The binding site on this winged helix-turn-helix transcriptional regulator from Fibrobacter sp. is chemically mixed. Lysines and arginines surround small hydrophobic patches, so a binder has to cover nonpolar surface while accommodating flexible, well-hydrated positive charges. The starting design is a helical minibinder of 75 residues. All structures and effects on binding described here are computational predictions, and none is measured.

Target sequence: MALMDEIINIAKALSDSNRIRILLALRKQELCVCRIIEILNLAPSTVSKHIAVLKNAGLVESRKEEKWIYYQLPDSAKRSKNIQSALDWIIGSLSADPRIIQDSEKLLKILRQSPETICKKRVERKKRQQKKRGIN

Starting binder: PPYGFTAEQLVEILIDAVVNIQGVEYRMPSEVRARMAELIEQGQTEAAVRIAVEERGLDEDDFEDLLEMMRDLQQ

Predicted structure:
């Protein structure tokens, strides 16, 4: 990828508050997708879109393990200079932002629950939301 | 192009999105993946999404959400 294209893709990826929230949630540990969805409280397809954009920019990586997809920041040994600079900038600038702090507090609670428990809660909540939209 | 995803990348994104909806591993044979990529290259994104939705027993709300996702990524 040309350096100009890399920088443009990074800039596009960072121009959305939910994508920034994902990056900050990943700063200390990898997360399964169910936990990311729970933090953001967005539709799974919307989260998948954001993750696809972040992965395309090189800001997020994934691995599949049995039942779930886990997301993480790229390995520090493999980061380009542009990726390292972008992550340092965003994480260093926004760790004290009130929305990021709220996400971090929610993440602590979510980490006490298994991915299976979180995913099951997601499915049940989705069914209740579909009933409400069907009534309205 | 805004993101420049190949059809093969879009298929992988779609498969990952289905996994994200169900919380269950979704394995798809290579020939089905190739057919979905071919459909996407031909501009038949809706048909590719329909394959995944029907195979996994997802509902029409999921179909609409996944199709919107795919169209957003193709812009």
């Amino acid at each position: 990828m040309a350096l100009m294209d890399e920088i443009i893709n990074i800039a596009k990826a960072l121009s959305d508050s939910n994508r920034i929230r994902i990056l900050l949630a990943l700063r200390k540990q990898e997360l399964c997708v169910c936990r990311i969805i729970e933090i953001l409280n967005l539709a799974p397809s919307t989260v998948s879109k954001h993750i696809a954009v972040l992965k395309n920019a090189g800001l997020v990586e994934s691995r599949k393990e049995e039942k779930w997809i886990y997301y993480q920041l790229p390995d520090s040994a493999k980061r380009s200079k542009n990726i390292q600079s972008a992550l340092d900038w965003i994480i260093g600038s926004l760790s004290a932002d009130p929305r990021i702090i709220q996400d971090s507090e929610k993440l602590l609670k979510i980490l006490r629950q298994s991915p299976e428990t979180i995913c099951k809660k997601r499915v049940e909540r989705k069914k209740r939301q579909q009933k409400k939209r069907g009534i309205n | 192009p805004p993101y420049g995803f190949t059809a093969e990348q879009l298929v992988e994104i779609l498969i990952d999105a289905v996994v994200n909806i169900q919380g269950v591993e979704y394995r798809m044979p290579s020939e089905v993946r190739a057919r979905m990529a071919e459909l996407i290259e031909q501009g038949q994104t809706e048909a590719a999404v329909r394959i995944a939705v029907e195979e996994r027993g997802l509902d029409e709300d999921d179909f609409e959400d996944l199709l919107e996702m795919m169209r957003d990524l193709q812009q």

Each mutant is built on, and compared with, the best design so far, called the template.

## Mutant 1: N20Q and V24L

Binder N20, in helix 1, lies against target V33 and hydrogen bonds to S48, while loop residue V24 grazes target K67. Introduced into the binder, N20Q and V24L give a predicted affinity that is compromised.

Q20 keeps both partners and adds a backbone hydrogen bond to target R122. L24 has no stable contact, and binder L73 leaves target A52. These changes do not clearly explain the loss, and neither mutation is kept.

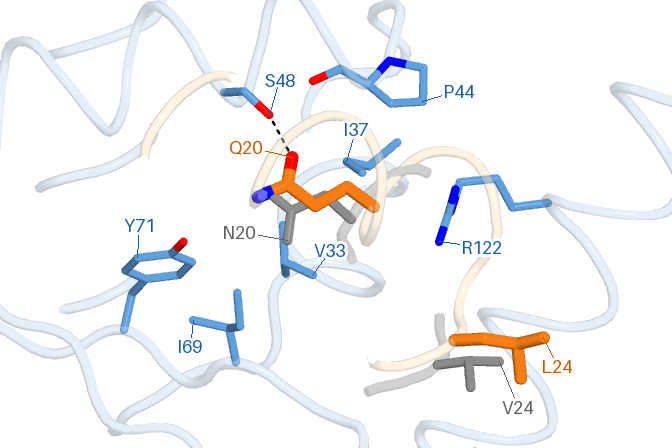
N20Q and V24L near target V33, S48 and R122, with old side chains in gray, new ones in orange and target residues in blue. Only one of the repeated predictions is pictured each time, with dashes for its possible hydrogen bonds; some don't hold up in repeat predictions, and the text doesn't count them.

## Mutant 2: I21E and Q42N

Binder I21, in helix 1, rests on target P44, whereas Q42, in helix 2, has no lasting target contact. After I21E and Q42N, the binder shows approximate parity in predicted affinity with the template, which stays in place.

E21 still meets P44 and adds a backbone hydrogen bond to target R122 and a salt bridge to K126; N42 remains unengaged. The cost of dehydrating a carboxylate may offset the new bonds.

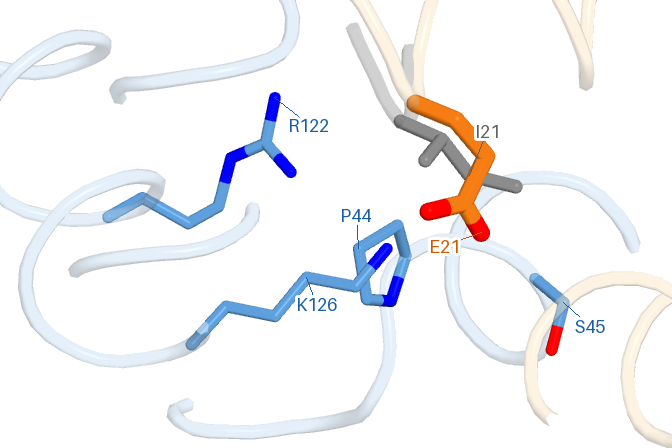
I21E with target P44, R122 and K126.

## Mutant 3: M69L

Binder M69, in helix 4, lies across target S45 and K49. With M69L, the binder is predicted to hold the target more loosely.

L69 reaches only K49. Elsewhere, binder I21, D59 and L73 lose their contacts with target P44, Q130 and A52, respectively. The shorter, branched leucine probably cannot span the same surface and may shift how the binder sits. Methionine stays.

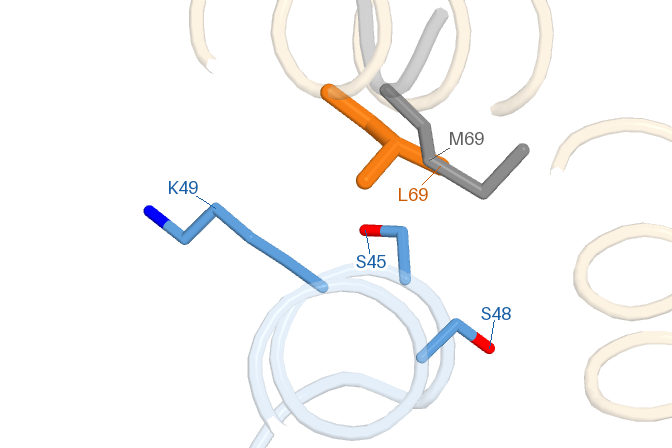
M69L with target S45, S48 and K49.

## Mutant 4: E12A and E25K

Binder E12, in helix 1, brushes target K64, and loop residue E25 leans on target K67. In the prediction, E12A with E25K seems to diminish affinity sharply.

A12 has no stable contact. K25 retains K67 and hydrogen bonds to the backbone of target E65, while binder L73 leaves target A52. A positive charge beside the target's lysines is a plausible cause, although both mutations remove an acid and their effects cannot be separated. The pair is dropped.

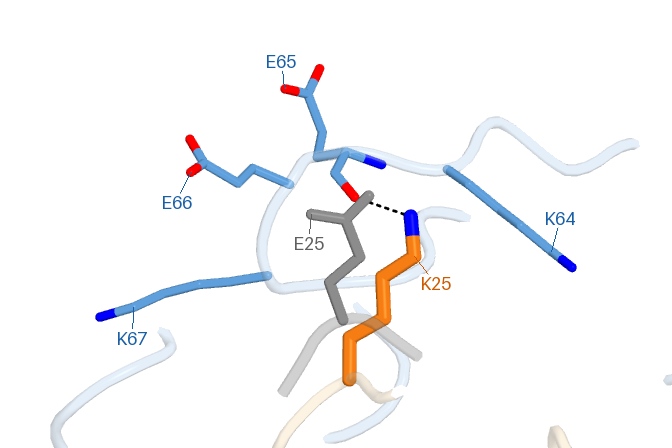
E25K with target K64, E65, E66 and K67.

## Mutant 5: D72G

Binder D72, in helix 4, packs against target K49 and forms a salt bridge with it. If D72G is made, the template is expected to remain the better binder.

G72 makes no steady contact with the target. The missing charge pair likely accounts for the loss, and glycine may also loosen the end of the helix.

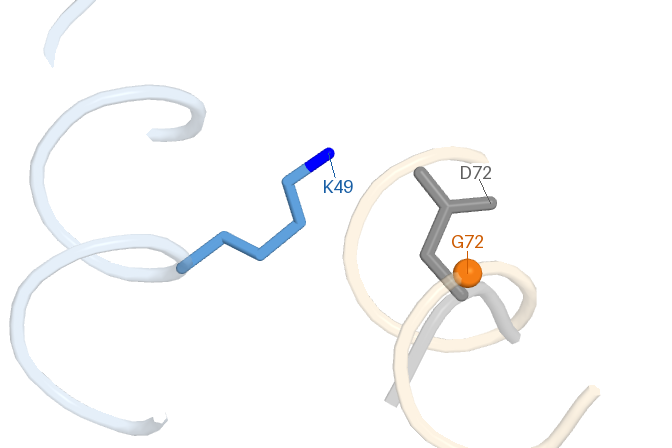
D72G with target K49.

## Mutant 6: N20M

This mutation replaces the helix 1 asparagine that contacts target V33 and S48. As modelled, N20M likely leaves complex formation essentially unaffected.

M20 spreads over target V33, I37, S48 and Y71 and makes a backbone hydrogen bond to R122, while binder I13 gains one to S48. However, the asparagine's hydrogen bond disappears, binder D16 leaves target K64 and I69, and binder L73 leaves A52. Gains and losses appear to cancel, and the template keeps N20.

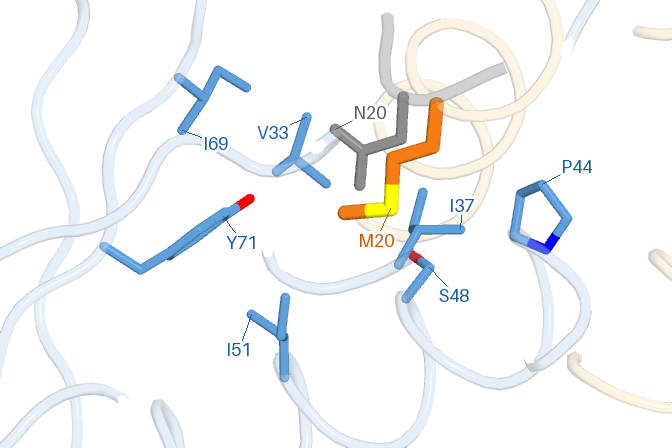
N20M with target V33, I37, S48 and Y71.

## Mutant 7: P2N and D61E

Binder P2, in the N-terminal loop, has a backbone hydrogen bond to target K12, and D61, in helix 4, has a salt bridge to target R133. Introduced together, P2N and D61E give an improved predicted affinity, and this mutant becomes the template.

N2 preserves the bond to K12, while E61 only skims R133 in this model. The contacts do not explain the gain, and neither mutation can be credited alone.

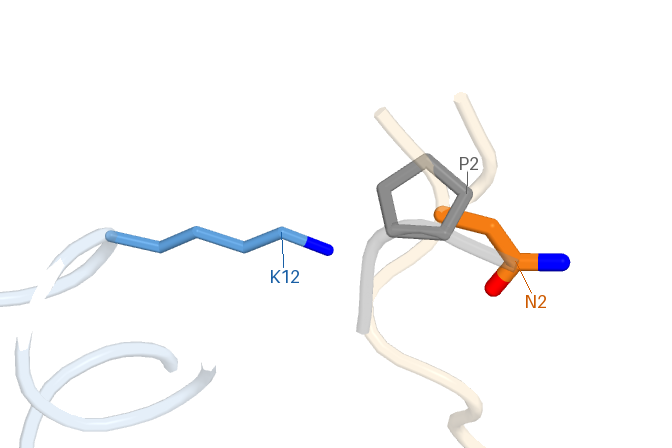
P2N with target K12.

## Mutant 8: L73I

Binder L73, in helix 4, sits against target K49 and A52. After L73I, the binder shows a loss in computed affinity relative to the template, so leucine stays.

I73 touches only K49, and binder D72 stops packing against that lysine. Binder D16 leaves target K64 and I69, as binder E25 pairs with K64 and P1 meets target K12. Branching close to the backbone may suit this helix poorly and shift the interface.

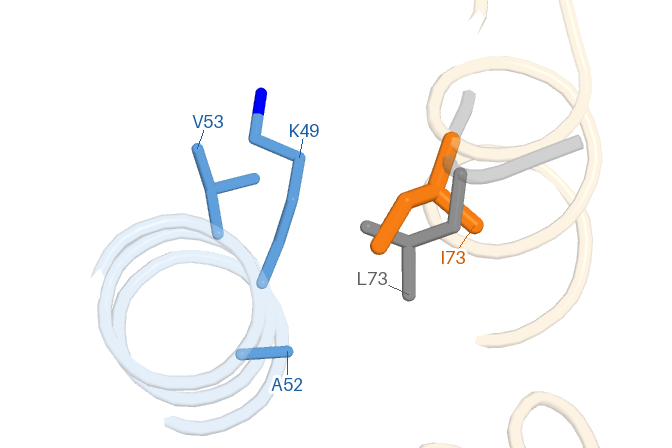
L73I with target K49, A52 and V53.

## Mutant 9: D62E

Binder D62, in helix 4, forms a salt bridge with target K126. With D62E, the binder is predicted to bind much as the template does, and the mutation is not adopted.

E62 keeps the salt bridge and also packs along K126. The flexible lysine probably accommodates an acid of either length.

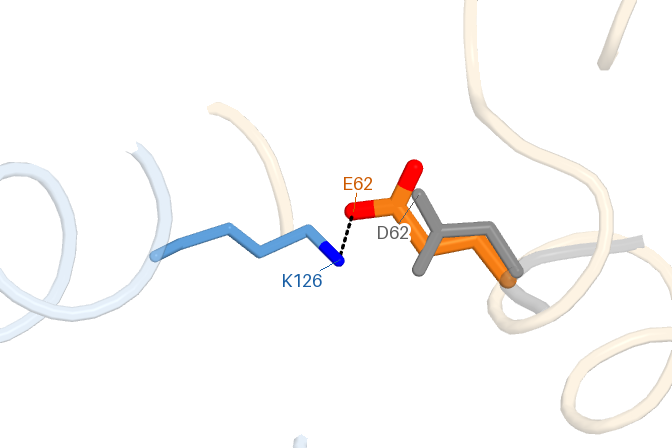
D62E with target K126.

## Mutant 10: I21P

Proline here replaces the helix 1 isoleucine that rests on target P44. I21P seems to leave predicted affinity intact, and the template is unchanged.

P21 contacts target I37 and P44 and has a backbone hydrogen bond to R122, while binder D65 gains one to target S45. Binder N20 trades target V33 for I69, and binder D16 loses K64 and I69. The contacts appear to be redistributed without net benefit.

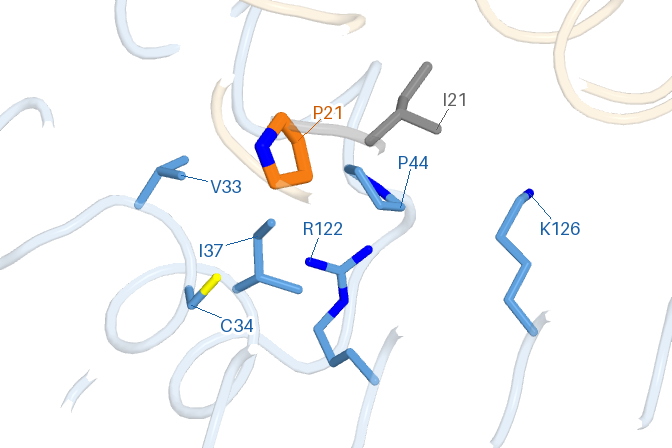
I21P with target I37, P44 and R122.

## Mutant 11: D62W

Tryptophan takes the place of the helix 4 aspartate paired with target K126. If D62W is made, the template is predicted to remain the stronger binder.

W62 lies against target P44 and K126 without a salt bridge, and binder L73 leaves target A52. Since glutamate is tolerated here, the result suggests that negative charge matters more than added surface.

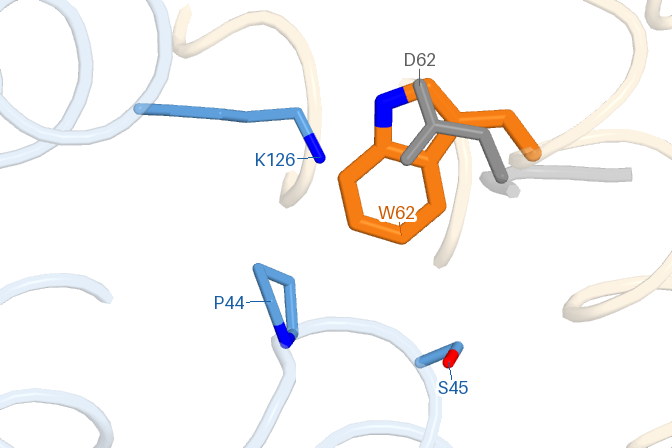
D62W with target P44, S45 and K126.

## Mutant 12: D72Y and L73K

In helix 4, binder D72 pairs with target K49, and L73 packs against K49 and A52. By computation, D72Y with L73K likely disfavors complex formation strongly, and the pair is discarded.

The mutant cannot be placed reliably on the target, so its contacts are unknown. Removing an acid and adding a lysine beside K49 could turn attraction into repulsion.

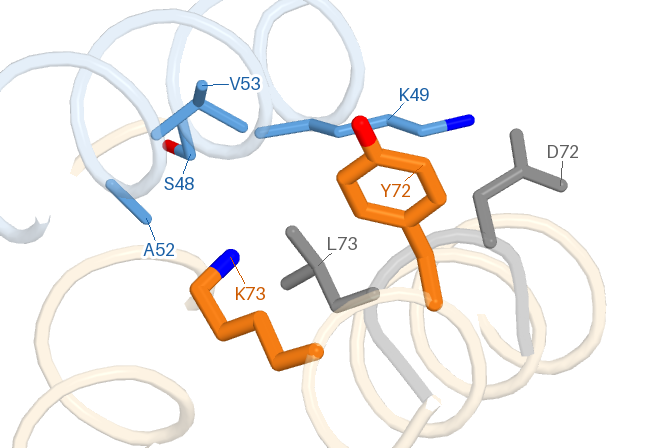
D72Y and L73K with target K49, A52 and V53.

## Mutant 13: E25Q

Binder loop residue E25 lies against K67 in a loop of the target. Introduced into the binder, E25Q gives a predicted affinity that is improved, and it joins P2N and D61E in the template.

Q25 packs against target E66, K67 and W68, hydrogen bonds to the backbone of E65, and pairs backbone to backbone with K67. Binder D59 gains a salt bridge to target K126. A neutral amide, which can donate hydrogen bonds, probably fits beside the acidic E65 and E66 better than a carboxylate does. Binder L73 leaves target A52 here too, so that loss alone need not weaken predicted binding.

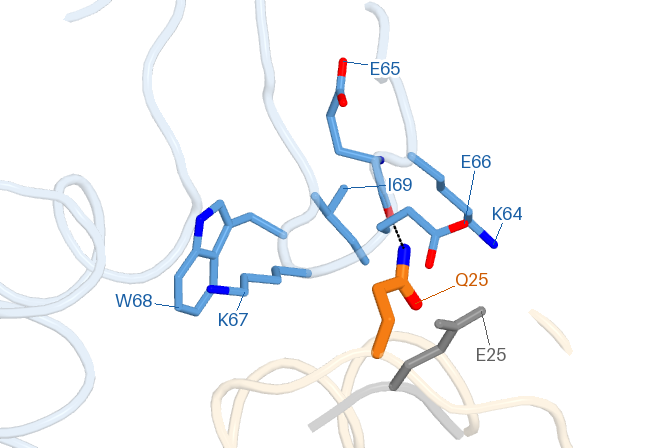
E25Q with target E65, E66, K67 and W68.

## Mutant 14: L66Y

Binder L66, in helix 4, makes only glancing contact with target S45. After L66Y, the binder shows a loss in predicted affinity, and the template stands.

Y66 packs against S45, and binder N20, M69 and L73 gain contacts with target I69, S48 and A52, respectively. However, N20 loses its hydrogen bonds to target S48 and R122, and binder V19 leaves I69. The larger ring may displace helix 1 indirectly.

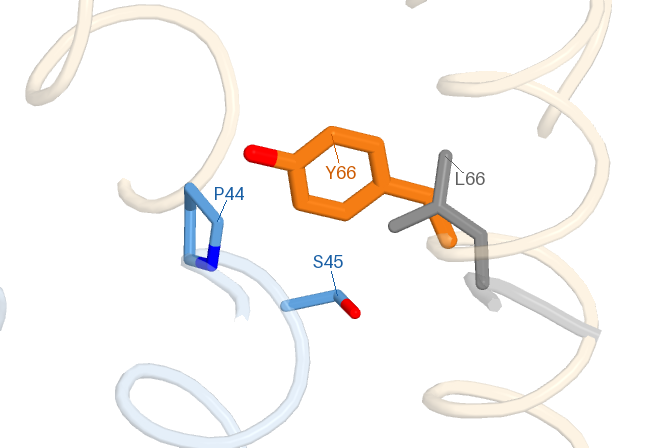
L66Y with target P44 and S45.

## Mutant 15: A17R and E61Y

Binder A17, in helix 1, just reaches target S48, and E61, in helix 4, forms a salt bridge with target R133 in the current template. With A17R and E61Y, the binder is predicted to bind far more loosely, and neither is kept.

No reliable bound arrangement emerges. Arginine may crowd S48 and add positive charge to a basic site, while tyrosine cannot form the salt bridge; either or both could be responsible.

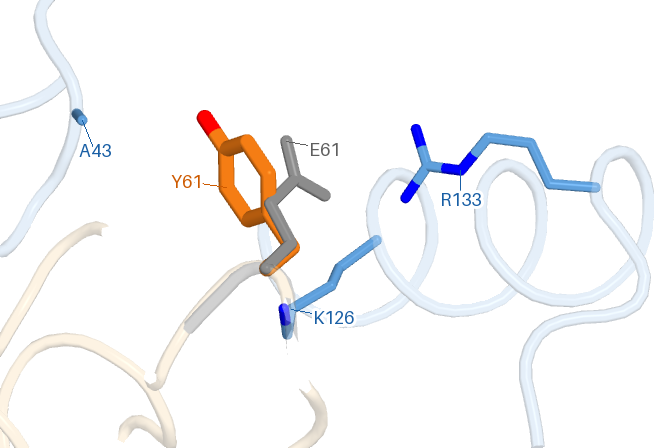
E61Y, laid onto the earlier design's pose, with target A43, K126 and R133.

## Mutant 16: F5W and E12Y

Binder F5, in the N-terminal loop, covers target A52 and N56, and E12, in helix 1, lightly touches target K64. As modelled, F5W with E12Y likely disfavors complex formation, so the template is retained.

W5 keeps the same partners, and Y12 has no stable contact. Binder Y3 gains target K12, but binder D16 and V19 leave target I69, and D72 no longer packs against target K49. Added bulk or the lost acid may be the cause.

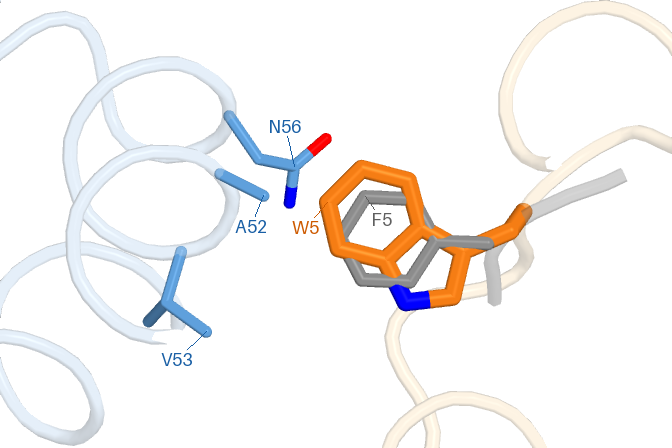
F5W with target A52, V53 and N56.

## Mutant 17: Q25Y and L66R

Binder Q25 engages the target loop from E65 to W68, and L66, in helix 4, grazes target S45. If Q25Y and L66R are made, the template is expected to remain the better binder by a wide margin.

Y25 keeps only the packing against K67, and R66 rests on S45. Binder D16 loses its salt bridge to target K64, V19 its contact with I69, and N20 its backbone bond to R122. Both the lost loop hydrogen bonds and the added positive charge may contribute.

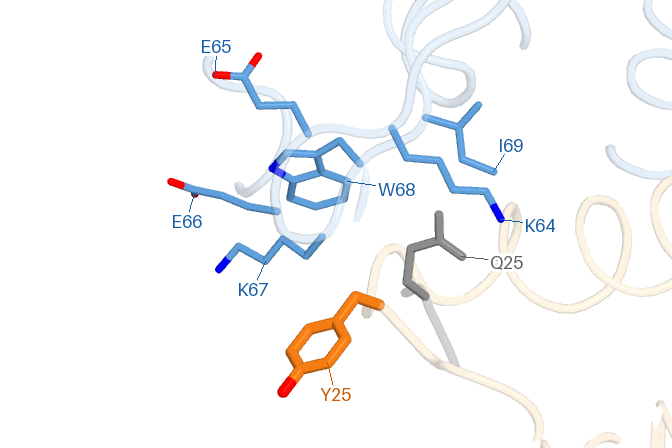
Q25Y with target E65, E66, K67 and W68.

## The resulting design

The best design is mutant 13, which carries P2N, E25Q and D61E and is predicted to bind far better than the starting binder, with a confidently modelled interface.

Final binder: PNYGFTAEQLVEILIDAVVNIQGVQYRMPSEVRARMAELIEQGQTEAAVRIAVEERGLDEEDFEDLLEMMRDLQQ

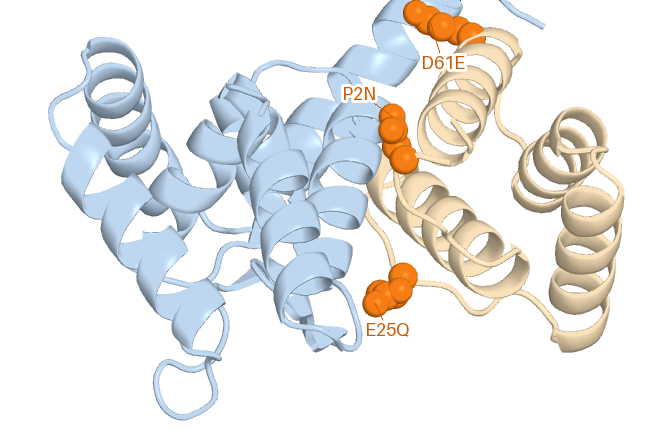
The final complex, with the target in pale blue, the binder in pale orange and side chains that differ from the start as orange spheres.

The predictions favor acidic binder residues opposite the target's basic ones: D16 with K64, D59 and D62 with K126, E61 with R133, and D72 with K49. Single mutations support this at position 72 and at position 62, where either acid serves. At position 25, which faces a target loop of mixed charge, they favor a neutral glutamine that bonds to the backbone.

Nonpolar packing comes from binder Y3, F5 and I13 around target A52 and V53, V19 on target I69, and M69 and L73 along target K49. Positions 69 and 73 appear sensitive to shape, since even conservative replacements lower predicted affinity. Positions 20 and 21 tolerate some quite different side chains, but without predicted gain.

The predictions argue against removing the acids at 62 and 72 and against a bulky residue at 66. Every mutant that adds lysine or arginine is also predicted to bind far worse, although each carries a second mutation. Overall, they favor a binder that keeps its salt bridges and fitted hydrophobic side chains, offers an amide to the target loop, and avoids extra positive charge at the interface.